Target, peptide deformylase: MALRKIVEQGEECLTKVCRPVEAFNRRLHDLLDDMAETLQNANGAGLAAPQVGVLRRACLVLDEKTEQYLELVNPVIIQQSGEQTGLEGCLSVPGKWGIVTRPNHVRVRAQDRNGKWFEVEGEGLTARAFCHEIEHLDGHLYTEHIDHFLTEEELRDYLEAEEQEAE

Starting nanobody binder, numbered sequentially: QVQLVESGGGMVQPGGSLRLSCAASGFTLSYILMSWVRRAPGKGPEWVSTIFNDGGNTSYADSVKGRFTISRDNAKNTLYLQMNSLKPEDTALYYCATIGAGPDGFVRHWGQGTQVTVSS

Computed backbone of the complex, before any changes:
């Protein structure tokens, strides 16, 4: 396993539509392993293959219930409901944040690293991550959903409110 | 496995100084937004300071601005809070935290905290 360089906004690969994964082989497994190490090192809730320069439809999403990464190959959102509005950031847009409204509940159909189809549901942060990572596979950044990046003052106010609710 | 361990607390007289440390393991601070939060006796959590991923941008609560300085040492994967001109009102359990935000950003973690007591 190795750390991979996270590609930043402005790089062409973040704007491309990723191709489906057709071969479930050692190259795919190494990619998923490397992405997991990279995501853990960044303390992130998700990572998509184009963010490490690979234009394949594969991503990782942290499942908060199990505290493990879901490996989602060829993922498709098959159901969504509800709404949540909250802070969202991206490892490929470092140092910036925005407020994004997403479904509160999301159901995804995907393949595991061996090509076996499965379905998984998520709420809250996991649902946000499903939407965010799958949009990366279609060449979209969360910045398409925001009015503006939060100013330092706005971010401070948001964080202060959230910290008051901690515990 | 992610772990945050605070140290450097203690008892100090008004006007004194302390330097708190938060040692992080299981992730790299350079990608993450970190904060110091404190909890005074009988009160809820109060945000103190935030440092952004490269250390160039910092923010402070009004009650500590000019007296406290947040910093980090990427080589040691450690967050610091330098506290000067301490007041009795600064008495609290101080802990570091990652900032909860999704996705691709960071996952929320808390340390156990280190006690700071300011009394004459």
């Amino acid at each position: 396993m190795a750390l991979r360089k996270i590609v930043e906004q402005g790089e062409e690969c973040l704007t491309k539509v990723c191709r489906p994964v057709e071969a479930f082989n050692r190259r795919l497994h190494d990619l998923l392993d490397d992405m997991a190490e990279t995501l853990q090192n960044a303390n992130g809730a998700g990572l998509a293959a184009p963010q490490v320069g690979v234009l394949r439809r594969a991503c990782l999403v942290l499942d908060e219930k199990t505290e493990q990464y879901l490996e989602l190959v060829n993922p498709v959102i098959i159901q969504q409901s509800g709404e949540q509005t909250g802070l969202e950031g991206c490892l490929s847009v470092p140092g910036k944040w925005g407020i994004v409204t997403r479904p509160n509940h999301v159901r995804v159909r995907a393949q595991d690293r061996n090509g076996k189809w499965f379905e998984v549901e998520g709420e809250g942060l996991t649902a946000r991550a499903f939407c965010h990572e799958i949009e990366h596979l279609d060449g979209h950044l969360y910045t398409e959903h925001i009015d503006h990046f939060l100013t330092e003052e706005e971010l401070r106010d948001y964080l202060e409110a959230e910290e008051q609710e901690a515990e | 496995q992610v772990q945050l361990v605070e140290s450097g607390g203690g008892m100090v007289q008004p006007g004194g100084s302390l330097r708190l440390s938060c040692a992080a393991s299981g992730f790299t601070l350079s990608y993450i937004l970190m904060s110091w939060v404190r909890r005074a006796p009988g009160k809820g959590p109060e945000w103190v300071s935030t440092i952004f991923n490269d250390g160039g941008n910092t923010s402070y609560a009004d009650s500590v601005k000019g007296r406290f300085t947040i910093s980090r040492d990427n080589a040691k994967n450690t967050l610091y809070l330098q506290m000067n001109s301490l007041k009795p009102e600064d008495t609290a359990l101080y802990y570091c935290a990652t900032i909860g935000a999704g996705p691709d950003g960071f996952v929320r973690h808390w340390g156990q905290g280190t006690q700071v007591t300011v009394s004459s």

All structures and binding changes here are computational predictions, not experimental observations.

## Candidate 1

Binder P103, in CDR3, rests against target E88, R128, A129 and H132. Does P103V improve recognition of the target?

Result: No, predicted recognition worsens, and the starting design remains the baseline. No reliable pose emerges, so contacts cannot explain the loss.

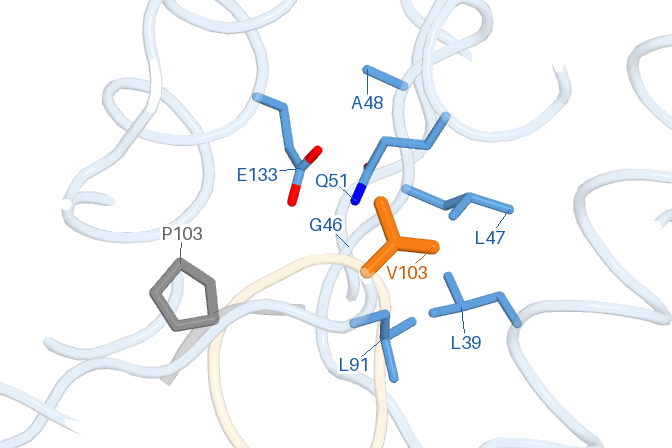
P103V is overlaid on the baseline pose, with the old side chain gray, the new one orange and target residues, including Q51, L91 and E133, blue. Here and below, any dashes link polar atoms that lie close in one sampled model; the text goes by what most predictions agree on, which may be fewer bonds.

## Candidate 2

Binder N53 grazes target P94 and G95, G102 shares a backbone hydrogen bond with target L87, and H109 hydrogen-bonds to target N43. How does N53T/G102M/H109N affect the favourability of binding?

Result: It is predicted to go down. The binder's placement is uncertain, and no single mutation can be blamed.

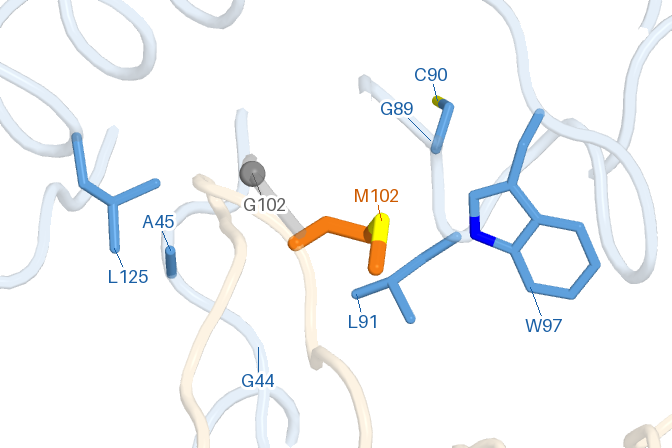
G102M is overlaid on the baseline pose near target G89, C90 and L91.

## Candidate 3

Next to P103, binder D104 hydrogen-bonds to target Q51, H132, H136 and the L91 backbone, despite lying near the like-charged target E133. Should we worry that P103G/D104N might harm binding?

Result: Yes, binding is predicted to worsen. There is no dependable pose; a floppier loop or the lost charge could be responsible.

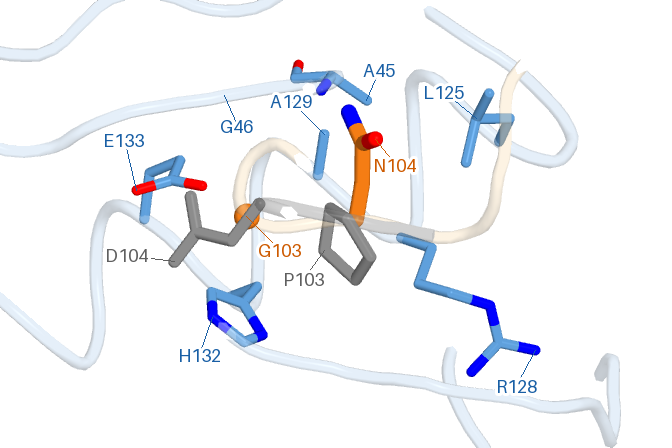
P103G/D104N is overlaid on the baseline pose near target R128, H132 and E133.

## Candidate 4

Binder N53 lies by target P94 and G95, P103 against the target helix bearing H132, and H109 bonds to target N43. What does N53I/P103N/H109N do to recognition?

Result: Modelled recognition suffers. The complex is too uncertain to suggest which mutation matters.

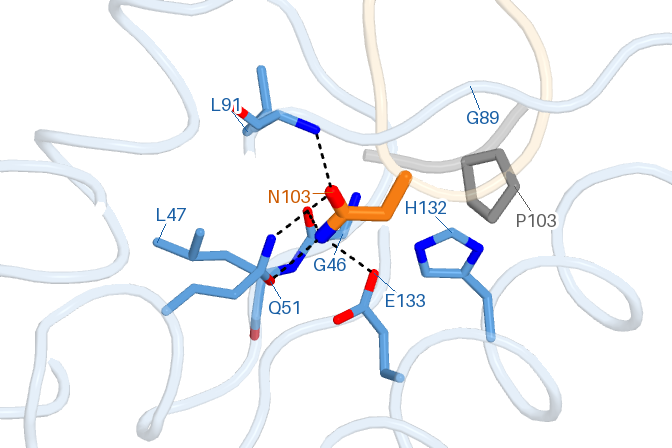
P103N is shown with target Q51, H132 and E133.

## Candidate 5

Binder G100 makes only glancing contact with target L87. Is binding preserved, improved or reduced following G100L?

Result: Reduced, by prediction. No trustworthy pose is available, though the loop may need glycine's small size or flexibility here.

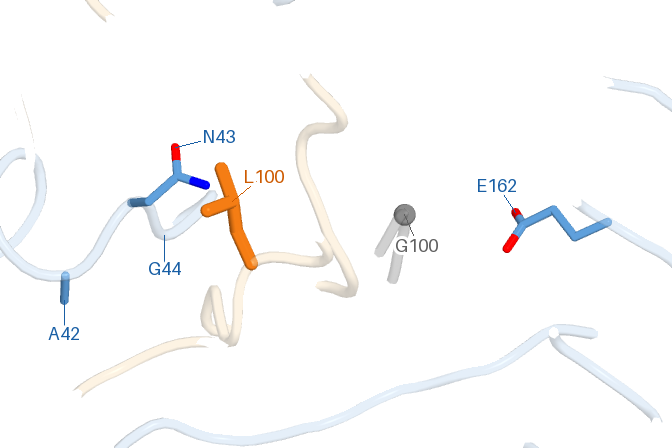
G100L is overlaid on the baseline pose near target A42, N43 and E162.

## Candidate 6

Binder T28 hydrogen-bonds to target N41 through backbone and side chain, while F106 leans on target W97. Does T28S/F106S improve recognition?

Result: Yes, predicted recognition improves, and this becomes the baseline. Binder S28 keeps only the backbone bond, S106 hydrogen-bonds to target N43, and G102 loses its bond to target L87. The new polar contact may outweigh these losses, but neither mutation is tested alone.

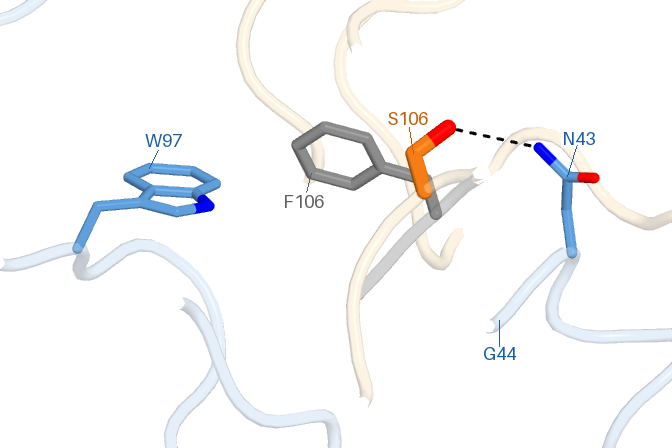
F106S is shown with target N43, G44 and W97.

## Candidate 7

Binder S106 hydrogen-bonds to target N43. How does S106A affect the favourability of binding?

Result: It goes down in the model. Binder A106 merely brushes target L87, Y158 and E162, and the pose shifts. Contacts form elsewhere, but binder F52 leaves target W97 and L155. The serine hydroxyl probably helps hold the loop in place.

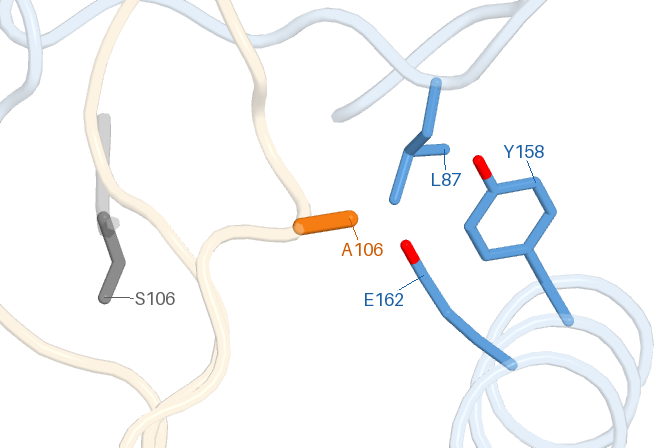
S106A is shown near target L87, Y158 and E162, with the old binder overlaid on the new pose.

## Candidate 8

Binder T98 only just reaches target N43. Is T98S a cause for concern?

Result: Yes, binding is expected to weaken. The faint contact persists, but the pose shifts: binder A101 swaps a backbone bond from target G89 to C90, and binder P103 loses its backbone bond to target A45. Threonine's methyl group may brace the base of CDR3.

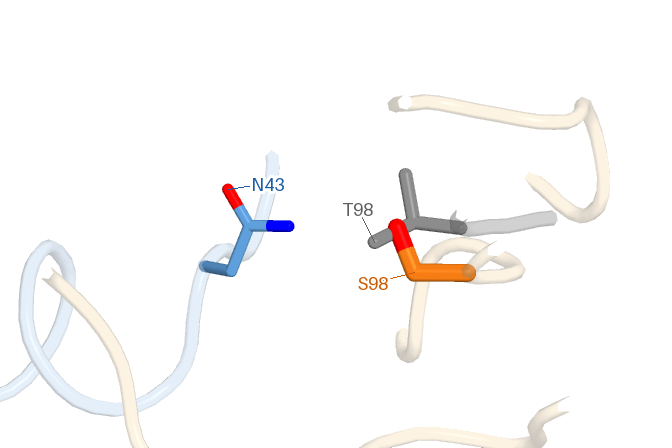
T98S is shown with target N43.

## Candidate 9

Binder N53 grazes target P94 and G95, I99 contacts target L159, and D104 bonds to target Q51, H132 and H136. What is the effect of N53E/I99Y/D104S on recognition?

Result: Predicted recognition suffers. Binder E53 hydrogen-bonds to the target G95 backbone and Y99 to target E163, but S104 simply rests on target L125. Losing the aspartate's hydrogen-bond network plausibly outweighs the gains.

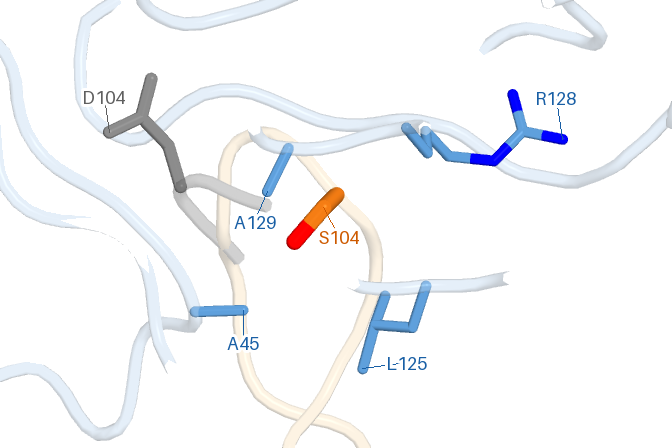
D104S is shown near target A45, L125 and R128, with the old binder overlaid on the new pose.

## Candidate 10

Binder I32 skims target A42 and N43, and I99 contacts target L159. Binder A101 touches target W97 and bonds to the backbone of target E88 and G89. Does I32N/I99Y/A101G preserve, improve or reduce binding?

Result: Predicted binding improves, and all three mutations join the baseline. Binder N32 hydrogen-bonds to target N43 and the A42 backbone, Y99 spreads across target L87, W97 and L159, and G101 has no stable contact. Binder N53 gains a bond to the target G95 backbone. Better polar pairing and broader aromatic packing may together offset CDR3's lost backbone bonds.

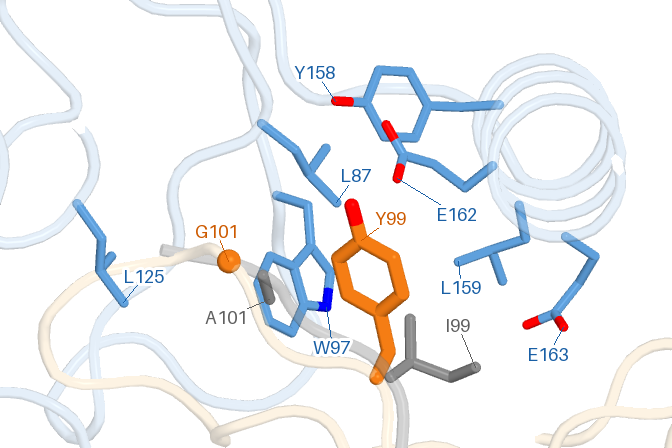
I99Y/A101G is shown with target L87, W97 and L159.

## Candidate 11

Binder N53 now bonds to the target G95 backbone, while S59 lightly touches target E152 and R156, and T98 grazes target N43. Does N53M/S59N/T98Q improve recognition?

Result: No, predicted recognition is far worse. With no credible pose, the cause remains unresolved.

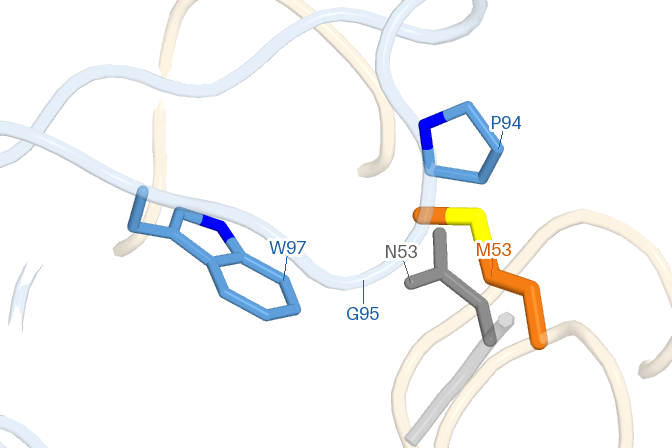
N53M is shown with target P94, G95 and W97.

## Candidate 12

Binder N53 engages the target through the G95 backbone. How does N53E alone affect the favourability of binding?

Result: It is predicted to go up, giving a new baseline. Binder E53 lies against target G95 and W97 and hydrogen-bonds to the latter, while binder Y31 gains contact with target L91. The longer side chain probably lets a carboxylate reach the indole NH. This also points to D104S as the likely liability in candidate 9.

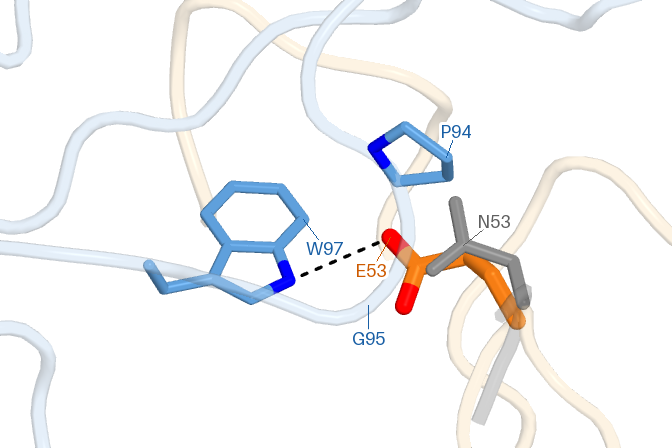
N53E is shown with target P94, G95 and W97.

## Candidate 13

Binder E53 engages target G95 and W97, whereas R108 only skims target N43, A45 and L62. Should we worry about E53N/R108W?

Result: Yes, computed binding worsens. Binder W108 settles against target L159 and E163, but N53 returns to the target G95 backbone and Y31 leaves target L91. The added packing apparently fails to repay the loss of glutamate.

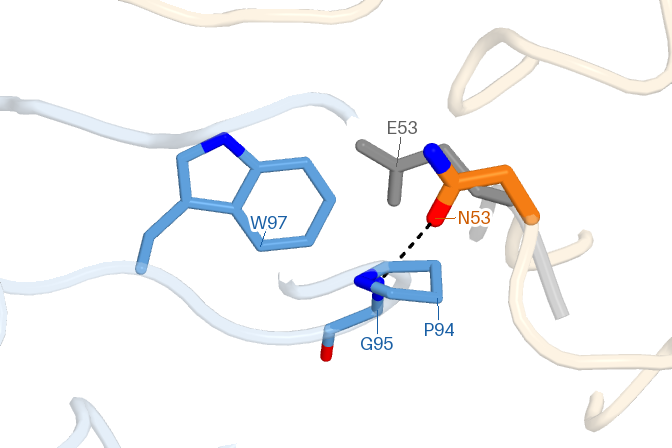
E53N is shown with target P94, G95 and W97.

## Candidate 14

Binder P103 now contacts target A45, A129 and H132, with a backbone bond to target G89. How does P103T change recognition?

Result: Predicted recognition is essentially the same, so the baseline keeps proline. Binder T103 hydrogen-bonds to target E88 and H132 and sits against target R128 and A129. Binder D62 gains a salt bridge to target R156. These gains may just balance the contacts given up.

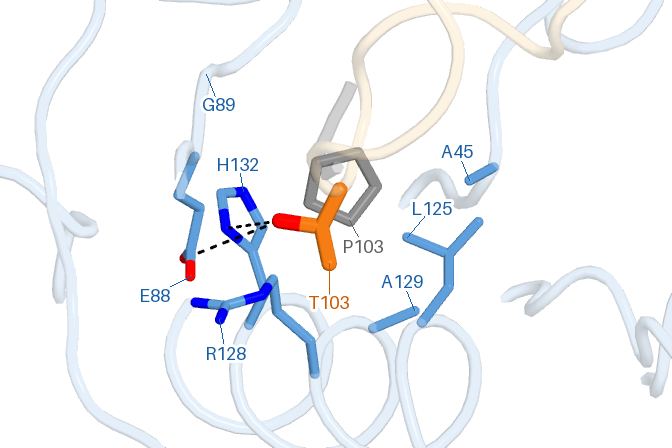
P103T is shown with target E88, R128 and H132.

## Candidate 15

Binder P103 still sits among target A45, G89, A129 and H132. Is binding preserved, improved or reduced following P103A?

Result: Improved, in the model, and the mutation is kept. Binder A103 fits against target E88, R128 and H132. Binder G102 and D104 gain hydrogen bonds to the target backbone at G89 and L91, respectively. A small side chain without proline's ring may let its neighbours seat better.

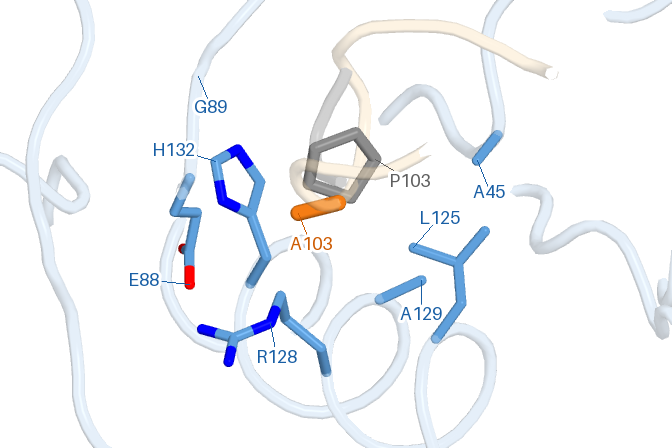
P103A is shown with target E88, G89, R128 and H132.

## Candidate 16

Binder E53 hydrogen-bonds to both target W97 and the G95 backbone. Does E53I improve recognition?

Result: No, predicted recognition falls sharply. Binder I53 touches target P94 and G95, but its side chain cannot hydrogen-bond. Binder Y99 also loses target L87 and W97, and binder W47 loses target E163, suggesting that glutamate steadies the wider interface.

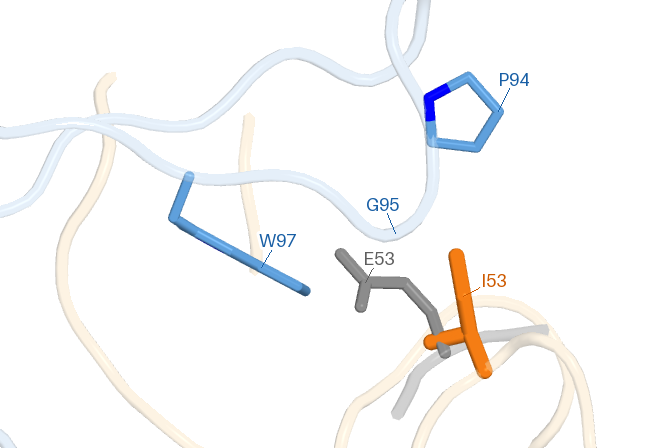
E53I is shown with target P94, G95 and W97.

## Candidate 17

The baseline retains E53, bonded to target G95 and W97. How does E53H affect the favourability of binding?

Result: It is computed to go down. Binder H53 rests on target P94 without those bonds, although binder G105 gains a backbone bond to target A45. Polarity alone seems insufficient; glutamate's reach or charge probably matters.

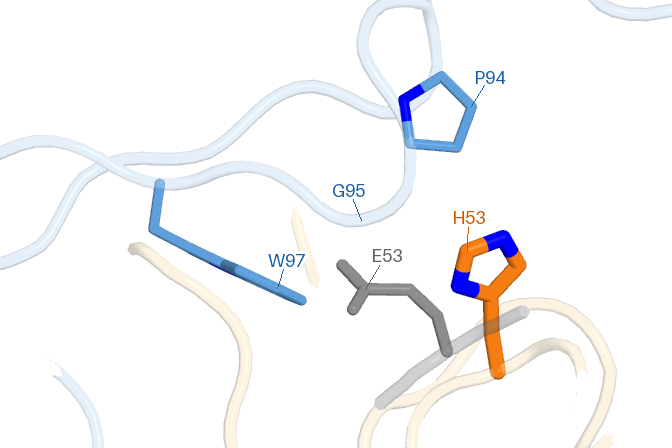
E53H is shown with target P94, G95 and W97.

## Candidate 18

Binder V107 nestles against target N43, G44, A45 and L62, its backbone bonding to N43. Is V107R a risk to binding?

Result: Yes, binding is predicted to worsen. Binder R107 still contacts target A45 and L62 and bonds to target N43, but the backbone-to-backbone pairing disappears. Binder Y99 gains contact with target E162, apparently too little to compensate. Compact valine likely suits this spot better.

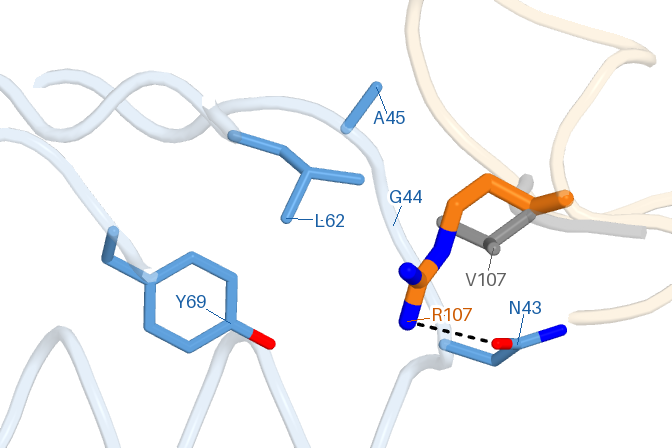
V107R is shown with target N43, A45 and L62.

## The resulting design

Candidate 15 is the best overall, carrying T28S/I32N/N53E/I99Y/A101G/P103A/F106S. It is predicted to bind far better than the starting design, with a confidently modelled interface.

Its sequence: QVQLVESGGGMVQPGGSLRLSCAASGFSLSYNLMSWVRRAPGKGPEWVSTIFEDGGNTSYADSVKGRFTISRDNAKNTLYLQMNSLKPEDTALYYCATYGGGADGSVRHWGQGTQVTVSS

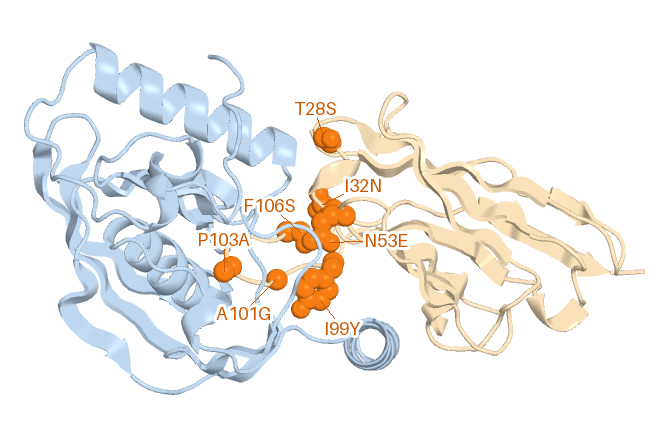
The final complex shows the target in pale blue and the binder in pale orange, with mutated side chains as orange spheres.

## What this target wants

The predictions favour a CDR3 that presents D104 to target Q51, H132 and H136, with a small alanine at binder position 103 and a compact V107 against target N43 to A45. In CDR2, they favour glutamate at 53, bonding to target G95 and W97.

They also favour small polar binder residues near target N43, namely N32 and S106, and an aromatic Y99 across target L87, W97, Y158 and L159. Support for binder N32, Y99 and D104 comes only from contacts and combined mutations, so it is less direct.

In the binder, the predictions argue against isoleucine or histidine at 53, serine at 98, leucine at 100, valine at 103, alanine at 106 and arginine at 107. Even residues that hardly meet the target, such as binder T98 and G100, appear worth keeping, probably because they shape the loop.